User: How can an antibody hold a protein surface where hydrophobic side chains sit among charged residues and loop backbone? My target is the bacterial small ribosomal subunit protein uS8, and my binder is an antibody Fv.

Target: MENSIIDLVIRIKNGYMAKKEIIESPHSKYKEAILKKLMNLKFIESYSVKGKIKKNIIINLSYEEGNPAITDVKIFSKPGMRLYISYKNLKPVLSGFGYSVLSTSKGIMTDREAKKAKLGGELLFSFW

Starting Fv: VH: EVTLKESGPALVKPTQTLTLTCTFSGFSLSKSDVPAGWIRQPPGKALEWLANILSPPRKAYNPSLKNRLTISKDTSKNQVVLTMTNMDPVDTATYYCARHTESGALVWGQGTMVTVSS VL: DIQMTQSPSSLSASVGDRVTITCLASEDIPDALAWYQQKPGKAPKLLIYAADYLESGVPSRFSGSGSGTDYTLTISSLQPEDFATYYCQQDDDAIDTFGGGTKVEIK

In silico complex, binder last:
């Protein structure tokens, strides 16, 4: 179910490390939800969906004076080994400069959104 | 042992721009994603946070001072730099640099006293 | 913005007294709270991190407690060297917000 999410996050990390402006990933609705969160937090510039039958997501990476918007990521959930966390156990990432991404009963949320909503969920990854 | 040392002028005239440099020892800014920042303390008064930086796109500023502050990180020199424009005598304070631990707590430098006076 | 309200602003106590200082956050903070001791002319020194973890080298008479919005620093038996100003600090949102401080005077 979520090995494709691991692939997306690694592609974004590797794209930033290589100073690429554009990267691609095979499309899914789950990936769109994650990318929307990253875009709204300004960790990517934008994304778009291309193709009709075999859809791809085109992701525009964001830089400020040559500096990547994402420095690193940490992946928690793996295929067959999901990590569930209560909202009470969520901790700020790098003093609030970073975020964790959760899959909750109400959709994809950041750690701050999940804590405010008092919702636990599957801890997917952190980034900063 | 990680240490932080503030450097900059002890005396600044009103309207001038203050530049303070925090130099890290025993810790590499290029090898770690460590937030760092600046706090000041006027004589006899409480601590006032000024700015934090993780990376050039990831900065935060005290809203009441935002238009006067610029923070940057020079990983090649292992330094964090604060610039504060249009200095005034009320800005007389001890200026501290600090880094965040993984828990979010601060490890402080020794501080440098900056007096703003004619 | 998260506001930190620290009380009392000052107190006087005798050596051996138990001292309690409180810090109230304007909204829940997820144990992202630290306590510092500052002596005149010196930089603040970390005592307690993550609400209740004692920093290495800090005497065991210091302890932290609390959760959500209400946090407390306790000195179980005040010593002469504990004359200082104490600050709480939160770091939940990339901003470091400090309490107003508590000056502890030994009588």
């Amino acid at each position: 179910m979520e090995n494709s999410i691991i692939d997306l996050v690694i592609r974004i990390k590797n794209g930033y490390m290589a100073k690429k402006e554009i990267i691609e990933s095979p499309h899914s609705k789950y990936k769109e939800a994650i990318l929307k969160k990253l875009m709204n937090l300004k960790f990517i510039e934008s994304y778009s969906v291309k193709g009709k039958i075999k859809k791809n997501i085109i992701i525009n990476l964001s830089y400020e004076e040559g500096n990547p918007a994402i420095t690193d990521v940490k992946i928690f959930s793996k295929p067959g080994m999901r990590l569930y966390i209560s909202y009470k156990n969520l901790k700020p990432v790098l003093s609030g400069f970073g975020y964790s991404v959760l899959s909750t009963s109400k959709g994809i949320m950041t750690d701050r959104e999940a804590k405010k909503a008092k919702l636990g969920g599957e801890l997917l990854f952190s980034f900063w | 042992e990680v240490t932080l040392k503030e450097s900059g002028p002890a005396l600044v005239k009103p309207t001038q721009t203050l530049t303070l440099t925090c130099t890290f020892s025993g810790f590499s800014l290029s090898k770690s994603d460590v937030p760092a920042g600046w706090i000041r303390q006027p004589p006899g008064k409480a601590l006032e946070w000024l700015a934090n930086i993780l990376s050039p796109p990831r900065k935060a500023y005290n809203p009441s001072l935002k238009n006067r502050l610029t923070i940057s990180k020079d990983t090649s020199k292992n330094q964090v730099v604060l610039t504060m424009t249009n200095m005034d005598p009320v800005d007389t304070a001890t200026y501290y640099c600090a880094r965040h631990t993984e828990s979010g707590a601060l490890v402080w430098g020794q501080g440098t006293m900056v007096t703003v006076s004619s | 913005d998260i506001q930190m309200t620290q009380s009392p602003s000052s107190l006087s106590a005798s050596v051996g007294d138990r001292v309690t200082i409180t810090c109230l956050a304007s909204e829940d903070i997820p144990d992202a709270l630290a306590w510092y001791q500052q002596k005149p002319g010196k930089a603040p020194k970390l005592l307690i991190y993550a609400a209740d973890y004692l920093e290495s080298g800090v005497p065991s008479r210091f302890s932290g407690s609390g959760s959500g919005t209400d946090y407390t620093l306790t000195i179980s038996s005040l010593q002469p060297e504990d004359f200082a100003t104490y600050y709480c600090q939160q770091d939940d949102d990339a901003i470091d917000t400090f309490g107003g401080g508590t000056k502890v005077e030994i009588k």

Advisor: It has to cover the hydrophobic groups while giving any buried polar groups a partner. All structures and binding effects here are predictions from modelled interfaces, not measurements. H: and L: mark the binder's heavy and light chains, target residues have no prefix, and numbering is sequential along each chain.

At the start, H:Pro35, H:Asn52 and H:Leu54 together cover Leu94, Phe97 and Trp128. CDR-H2 also meets the loop around Asn67, while the light chain lies against Pro92, Ser95, Arg112 and Lys115. Each variant is compared with the parent sequence, meaning the best design so far.

User: Is L:Ala94Tyr favourable or unfavourable for binding?

Advisor: Strongly unfavourable, by prediction. In CDR-L3, L:Ala94 rests against Phe97 and forms a backbone-to-backbone hydrogen bond with Ser95. With tyrosine, no reliable binding arrangement emerges. The ring is probably too large for a spot where the two backbones come so close.

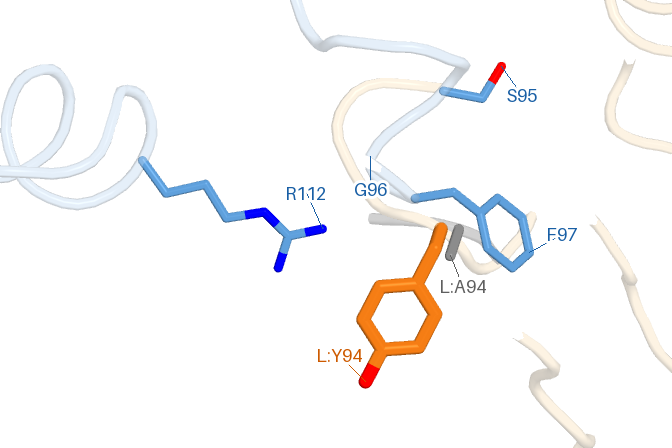
L:Ala94Tyr is shown with the old side chain in gray, the new one in orange, and target residues Ser95, Gly96, Phe97 and Arg112 in blue. In every panel, a dashed line is a polar contact in that particular model; the text follows the consensus of the predictions, so the two can differ.

User: Is L:Ala94Thr a stronger or weaker binder than the parent sequence?

Advisor: Neither; it is predicted to be about on par. Threonine keeps both of alanine's interactions and adds contact with Gly96, while H:Arg58 loses its hydrogen bond to the Leu41 backbone. There seems to be room for a small branched side chain, but no net benefit, so alanine stays.

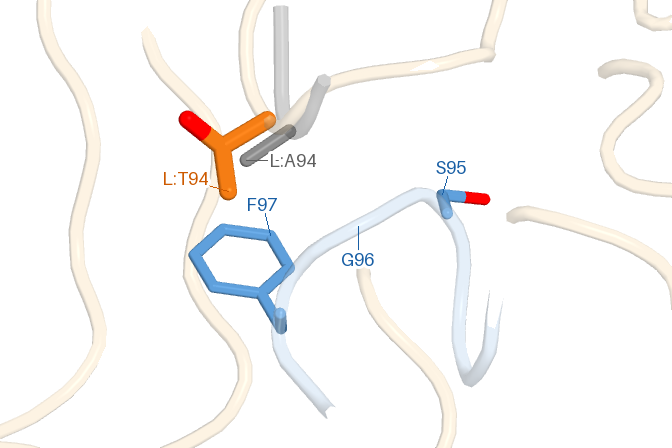
L:Ala94Thr appears beside Ser95, Gly96 and Phe97.

User: I need a binder at least as good as the parent sequence. Does H:Ser55Gln/H:Pro57Tyr/H:Arg58Thr clear that bar?

Advisor: No, it is predicted to fall far short. In the parent's CDR-H2, H:Ser55 only grazes Thr71, but H:Pro57 fits against Glu64, Asn67 and Ala69. H:Arg58 hydrogen-bonds to the backbone of Leu41 and Lys42 and lies against Phe43 and Phe97. The variant cannot be placed on the target with confidence. Losing arginine's reach or proline's rigidity could be responsible, though the three substitutions cannot be separated here.

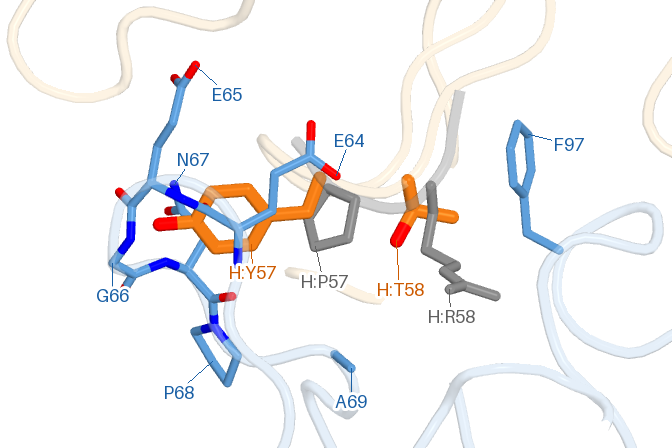
H:Arg58Thr and H:Pro57Tyr are overlaid on the parent's pose, with Glu64, Asn67, Ala69 and Phe97.

User: Tell me plainly whether H:Pro57Gly helps or harms binding.

Advisor: It harms predicted binding severely. Glycine removes the ring that meets Glu64, Asn67 and Ala69, and the model finds no dependable pose. Proline restricts the backbone whereas glycine frees it, so the loop may lose its shape as well as its contact surface.

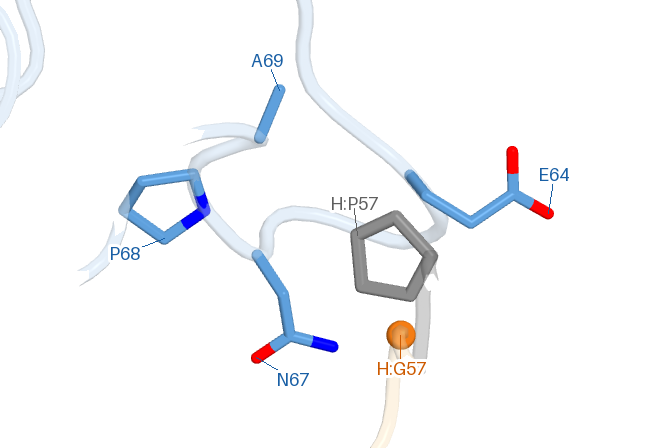
H:Pro57Gly is drawn with Glu64, Asn67, Pro68 and Ala69.

User: Would H:Pro35Leu/H:Ser55Tyr/H:Pro56Trp hurt the binder's grip?

Advisor: Yes, it is expected to weaken binding greatly. In the parent, H:Pro35 of CDR-H1 sits against Leu94 and Phe97, H:Ser55 brushes Thr71, and H:Pro56 touches Asn67. All three replacements are bulkier, and the variant has no convincing docked arrangement. Crowding is plausible, but no single substitution can be blamed.

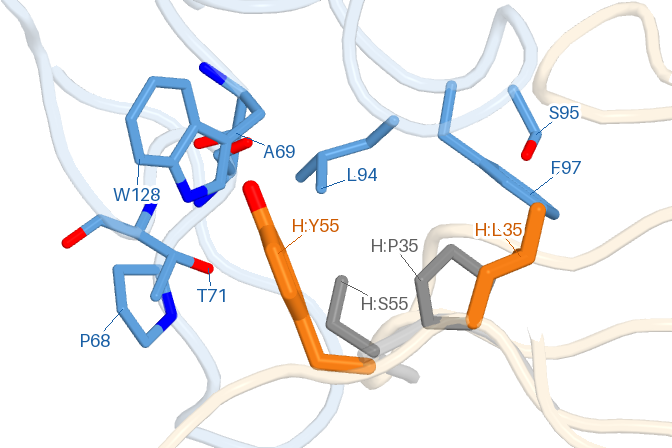
H:Pro35Leu and H:Ser55Tyr are overlaid on the parent's pose near Thr71, Leu94, Phe97 and Trp128.

User: Is binding lost with H:Pro56Val?

Advisor: No, predicted binding improves. Where proline reaches only Asn67, valine also contacts Glu64 and Glu65. Its compact branched side chain probably covers more of this loop, since even glutamates offer nonpolar carbon atoms to lean on. This variant becomes the parent sequence.

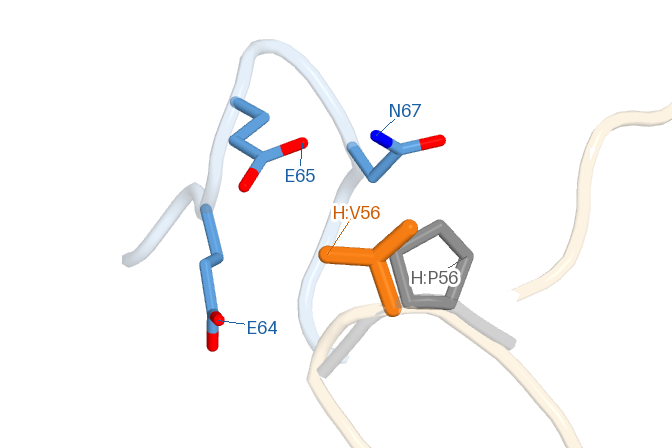
H:Pro56Val is shown with Glu64, Glu65 and Asn67.

User: Is L:Pro30Ser/L:Asp91Gly/L:Asp92Tyr favourable or unfavourable?

Advisor: Favourable, in the predictions. In CDR-L1, L:Pro30 rests on Pro92 and Lys115, whereas serine hydrogen-bonds to Lys115. In CDR-L3, L:Asp91 gives up its hydrogen bond and packing with Ser95, leaving a glycine that hardly meets the target. L:Asp92 loses a salt bridge to Lys115, but the tyrosine replacing it lies against Pro92, and L:Asp28 now pairs with that lysine.

The gain may come from covering Pro92 with an aromatic ring while Lys115 keeps polar partners, although no substitution is tested alone. All three carry forward.

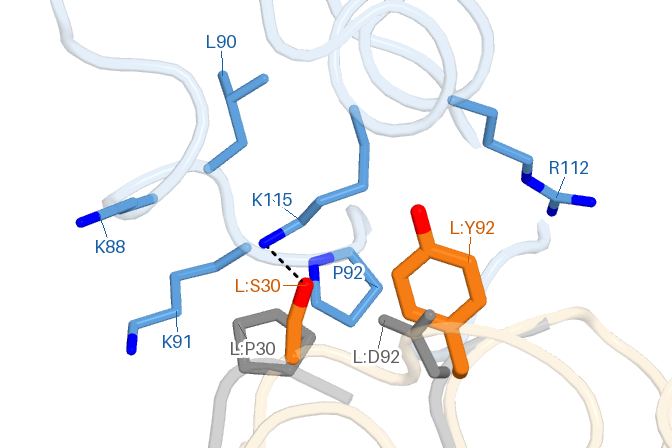
L:Asp92Tyr and L:Pro30Ser appear with Lys91, Pro92, Arg112 and Lys115.

User: Is H:Val56His/H:Pro57Tyr/H:Lys59Asn stronger or weaker than this parent sequence?

Advisor: Much weaker, as modelled. Histidine keeps none of valine's steady contacts with Glu64, Glu65 and Asn67, and tyrosine retains only Asn67 of proline's partners. H:59 is marginal to the interface as either lysine or asparagine. Elsewhere, H:Asp33 and H:Leu54 stop packing against Trp128, and H:Arg58 trades a hydrogen bond to the Leu41 backbone for one to the Phe97 backbone. The combination appears to unseat CDR-H2 and its neighbours, and it is not kept.

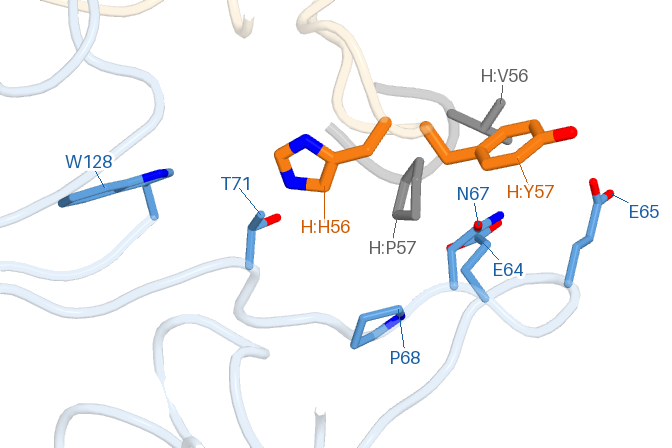
H:Pro57Tyr and H:Val56His are shown near Glu64, Glu65, Asn67 and Trp128, with the parent overlaid on the variant's pose.

User: Does L:Ser30Gln at least match the parent sequence?

Advisor: No, its predicted binding falls short. Serine's hydrogen bond to Lys115 gives way to one from the longer glutamine to the Tyr87 backbone. L:Asp28 also loses its salt bridge to Lys115, although it gains a backbone hydrogen bond with that residue and L:Tyr92 gains contact there. These additions apparently do not make up for the lysine's lost pairings, so serine stays.

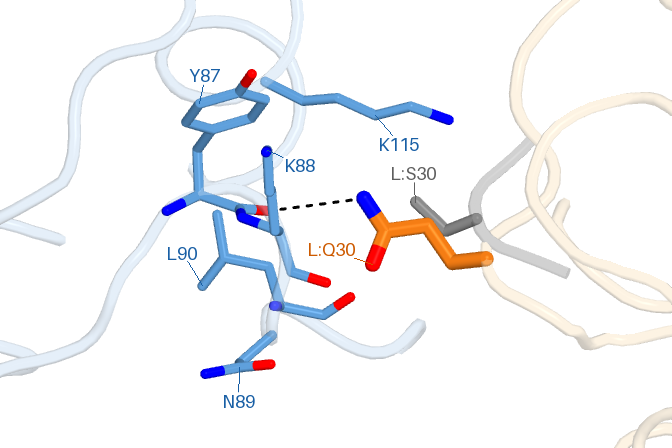
L:Ser30Gln is drawn with Tyr87, Lys88, Leu90 and Lys115.

User: Does L:Asp96Thr help or harm?

Advisor: It helps predicted binding. Neither residue at this CDR-L3 position makes steady contact with the target, so the effect looks indirect. L:Asp93 gains a salt bridge with Arg112, and L:Tyr92 gains a backbone hydrogen bond to the same arginine. Removing a nearby negative charge may let the loop settle better, though the contacts do not show how. The substitution joins the parent sequence.

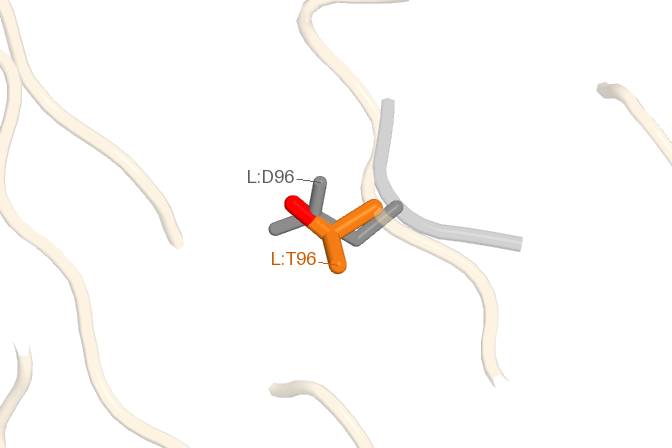
L:Asp96Thr is shown with no target residue near enough to draw.

User: Would H:Pro35His hurt the grip on the target?

Advisor: Yes, computed binding weakens sharply. Proline's contact with Leu94 and Phe97 gives way to a complex with no trustworthy pose. A larger, polar ring probably fits poorly against this hydrophobic pair, whose side chains offer it no hydrogen-bond partner.

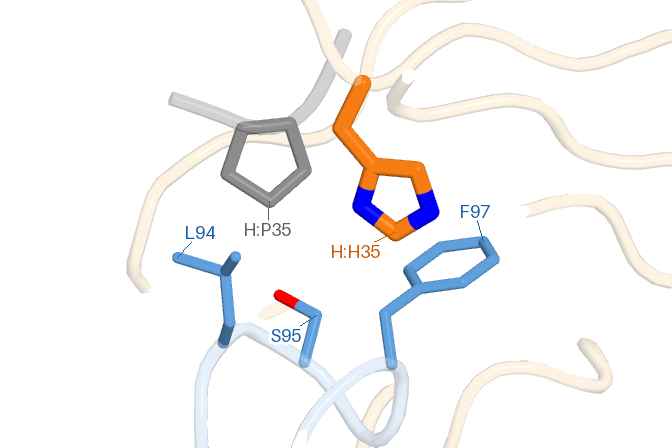
H:Pro35His appears beside Leu94, Ser95 and Phe97.

User: Is binding lost with H:Asp33Val?

Advisor: No, it is predicted to be preserved. In CDR-H1, H:Asp33 contacts Thr71 and Trp128 and hydrogen-bonds to the latter, but sits near the like charge of Asp72. Valine keeps only the Thr71 contact. Relief from repulsion may roughly cancel the loss of the Trp128 interactions. The parent sequence is unchanged.

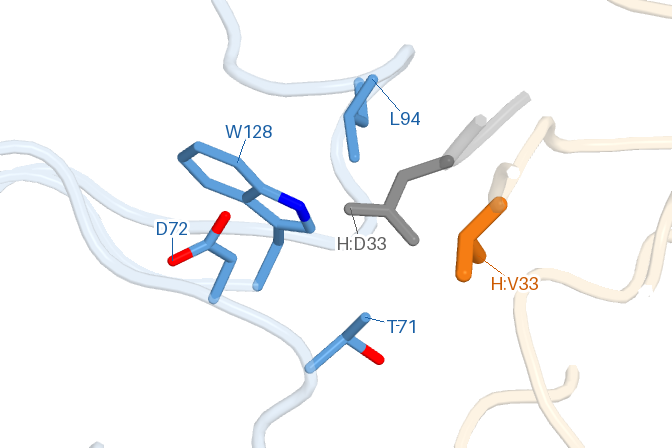
H:Asp33Val is shown with Thr71, Asp72, Leu94 and Trp128.

User: State whether H:Asp33Ile is favourable or unfavourable.

Advisor: Neither; it looks neutral in the model. Despite being larger than valine, isoleucine also contacts only Thr71, without aspartate's hold on Trp128 or its charge beside Asp72. The same trade seems to apply, and aspartate remains.

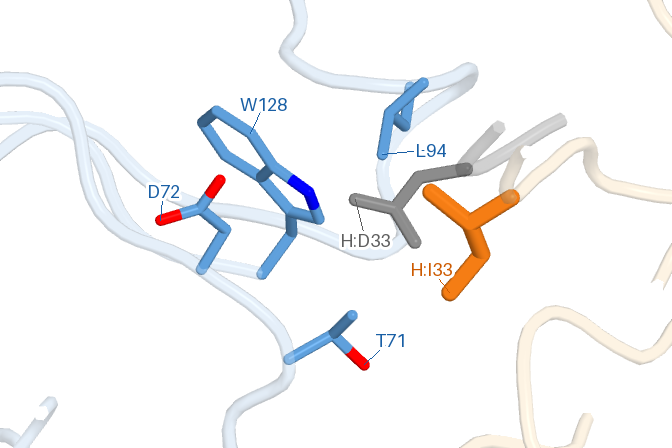
H:Asp33Ile is drawn among Thr71, Asp72, Leu94 and Trp128.

User: Is H:Pro57Ala a stronger or weaker binder than the parent sequence?

Advisor: Weaker, by prediction. Proline sits firmly against Glu64, Asn67 and Ala69, whereas alanine only skims Glu64, Pro68 and Ala69. The loss is milder than with glycine, though that comparison involves an earlier parent. Both results suggest that the ring supplies packing and backbone restraint, and proline stays.

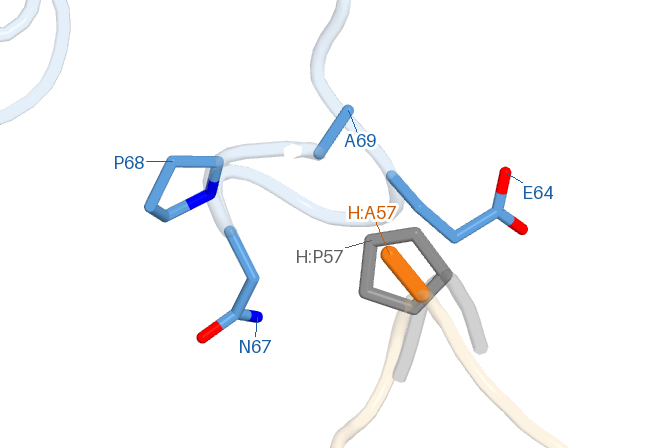
H:Pro57Ala appears with Glu64, Asn67, Pro68 and Ala69.

User: Is H:His100Leu at least as good as the parent sequence?

Advisor: No, it is expected to bind less well. In CDR-H3, histidine both touches Ser95 and hydrogen-bonds to it. Leucine keeps the contact, but its side chain cannot form the bond. H:Thr101 gains a backbone hydrogen bond to Ser95, while L:Asp93 loses its salt bridge with Arg112. Either polar loss could contribute, and histidine is retained.

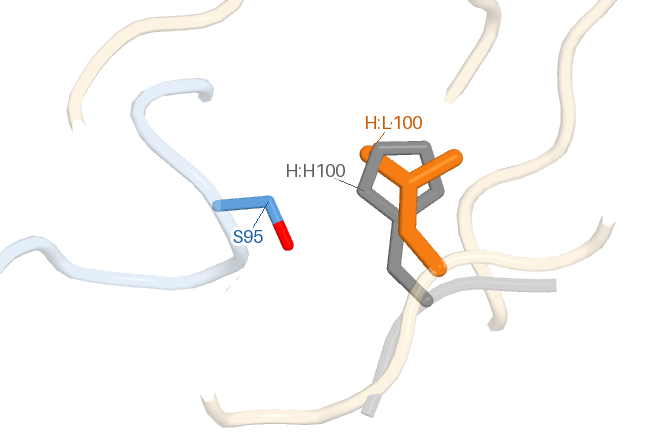
H:His100Leu is shown beside Ser95.

User: Which design is best overall?

Advisor: The one carrying H:Pro56Val/L:Pro30Ser/L:Asp91Gly/L:Asp92Tyr/L:Asp96Thr. It is predicted to bind far better than the starting Fv, and its interface is modelled with confidence.

Final Fv: VH: EVTLKESGPALVKPTQTLTLTCTFSGFSLSKSDVPAGWIRQPPGKALEWLANILSVPRKAYNPSLKNRLTISKDTSKNQVVLTMTNMDPVDTATYYCARHTESGALVWGQGTMVTVSS VL: DIQMTQSPSSLSASVGDRVTITCLASEDISDALAWYQQKPGKAPKLLIYAADYLESGVPSRFSGSGSGTDYTLTISSLQPEDFATYYCQQGYDAITTFGGGTKVEIK

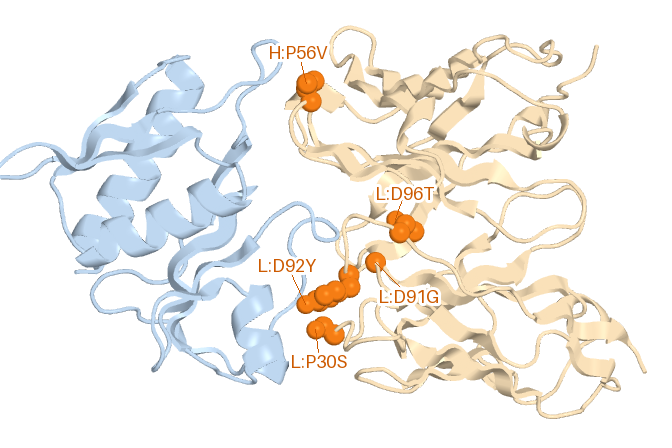
The whole complex shows the target in pale blue, the binder in pale orange, and side chains that differ from the start as orange spheres.

User: What does this target want from a binder?

Advisor: The predictions favour compact nonpolar cover for Leu94, Phe97 and Trp128, here from H:Pro35 and H:Leu54. The loop around Asn67 suits branched H:Val56 beside rigid H:Pro57. Ser95 suits a hydrogen-bonding side chain at H:100 and a small residue, alanine or threonine, at L:94. The long H:Arg58 reaches the target backbone, although neither it nor H:Leu54 is tested alone. H:33 accepts aspartate, valine or isoleucine.

Along the target's basic edge, the favoured design places aromatic L:Tyr92 on Pro92 and short, polar L:Ser30 by Lys115. It pairs L:Asp28 with Lys115, L:Asp31 with Lys91 and L:Asp93 with Arg112, the last apparently helped by an uncharged L:Thr96.

The predictions argue against a large ring at L:94, histidine at H:35, glutamine at L:30, leucine at H:100, and replacing the proline at H:57.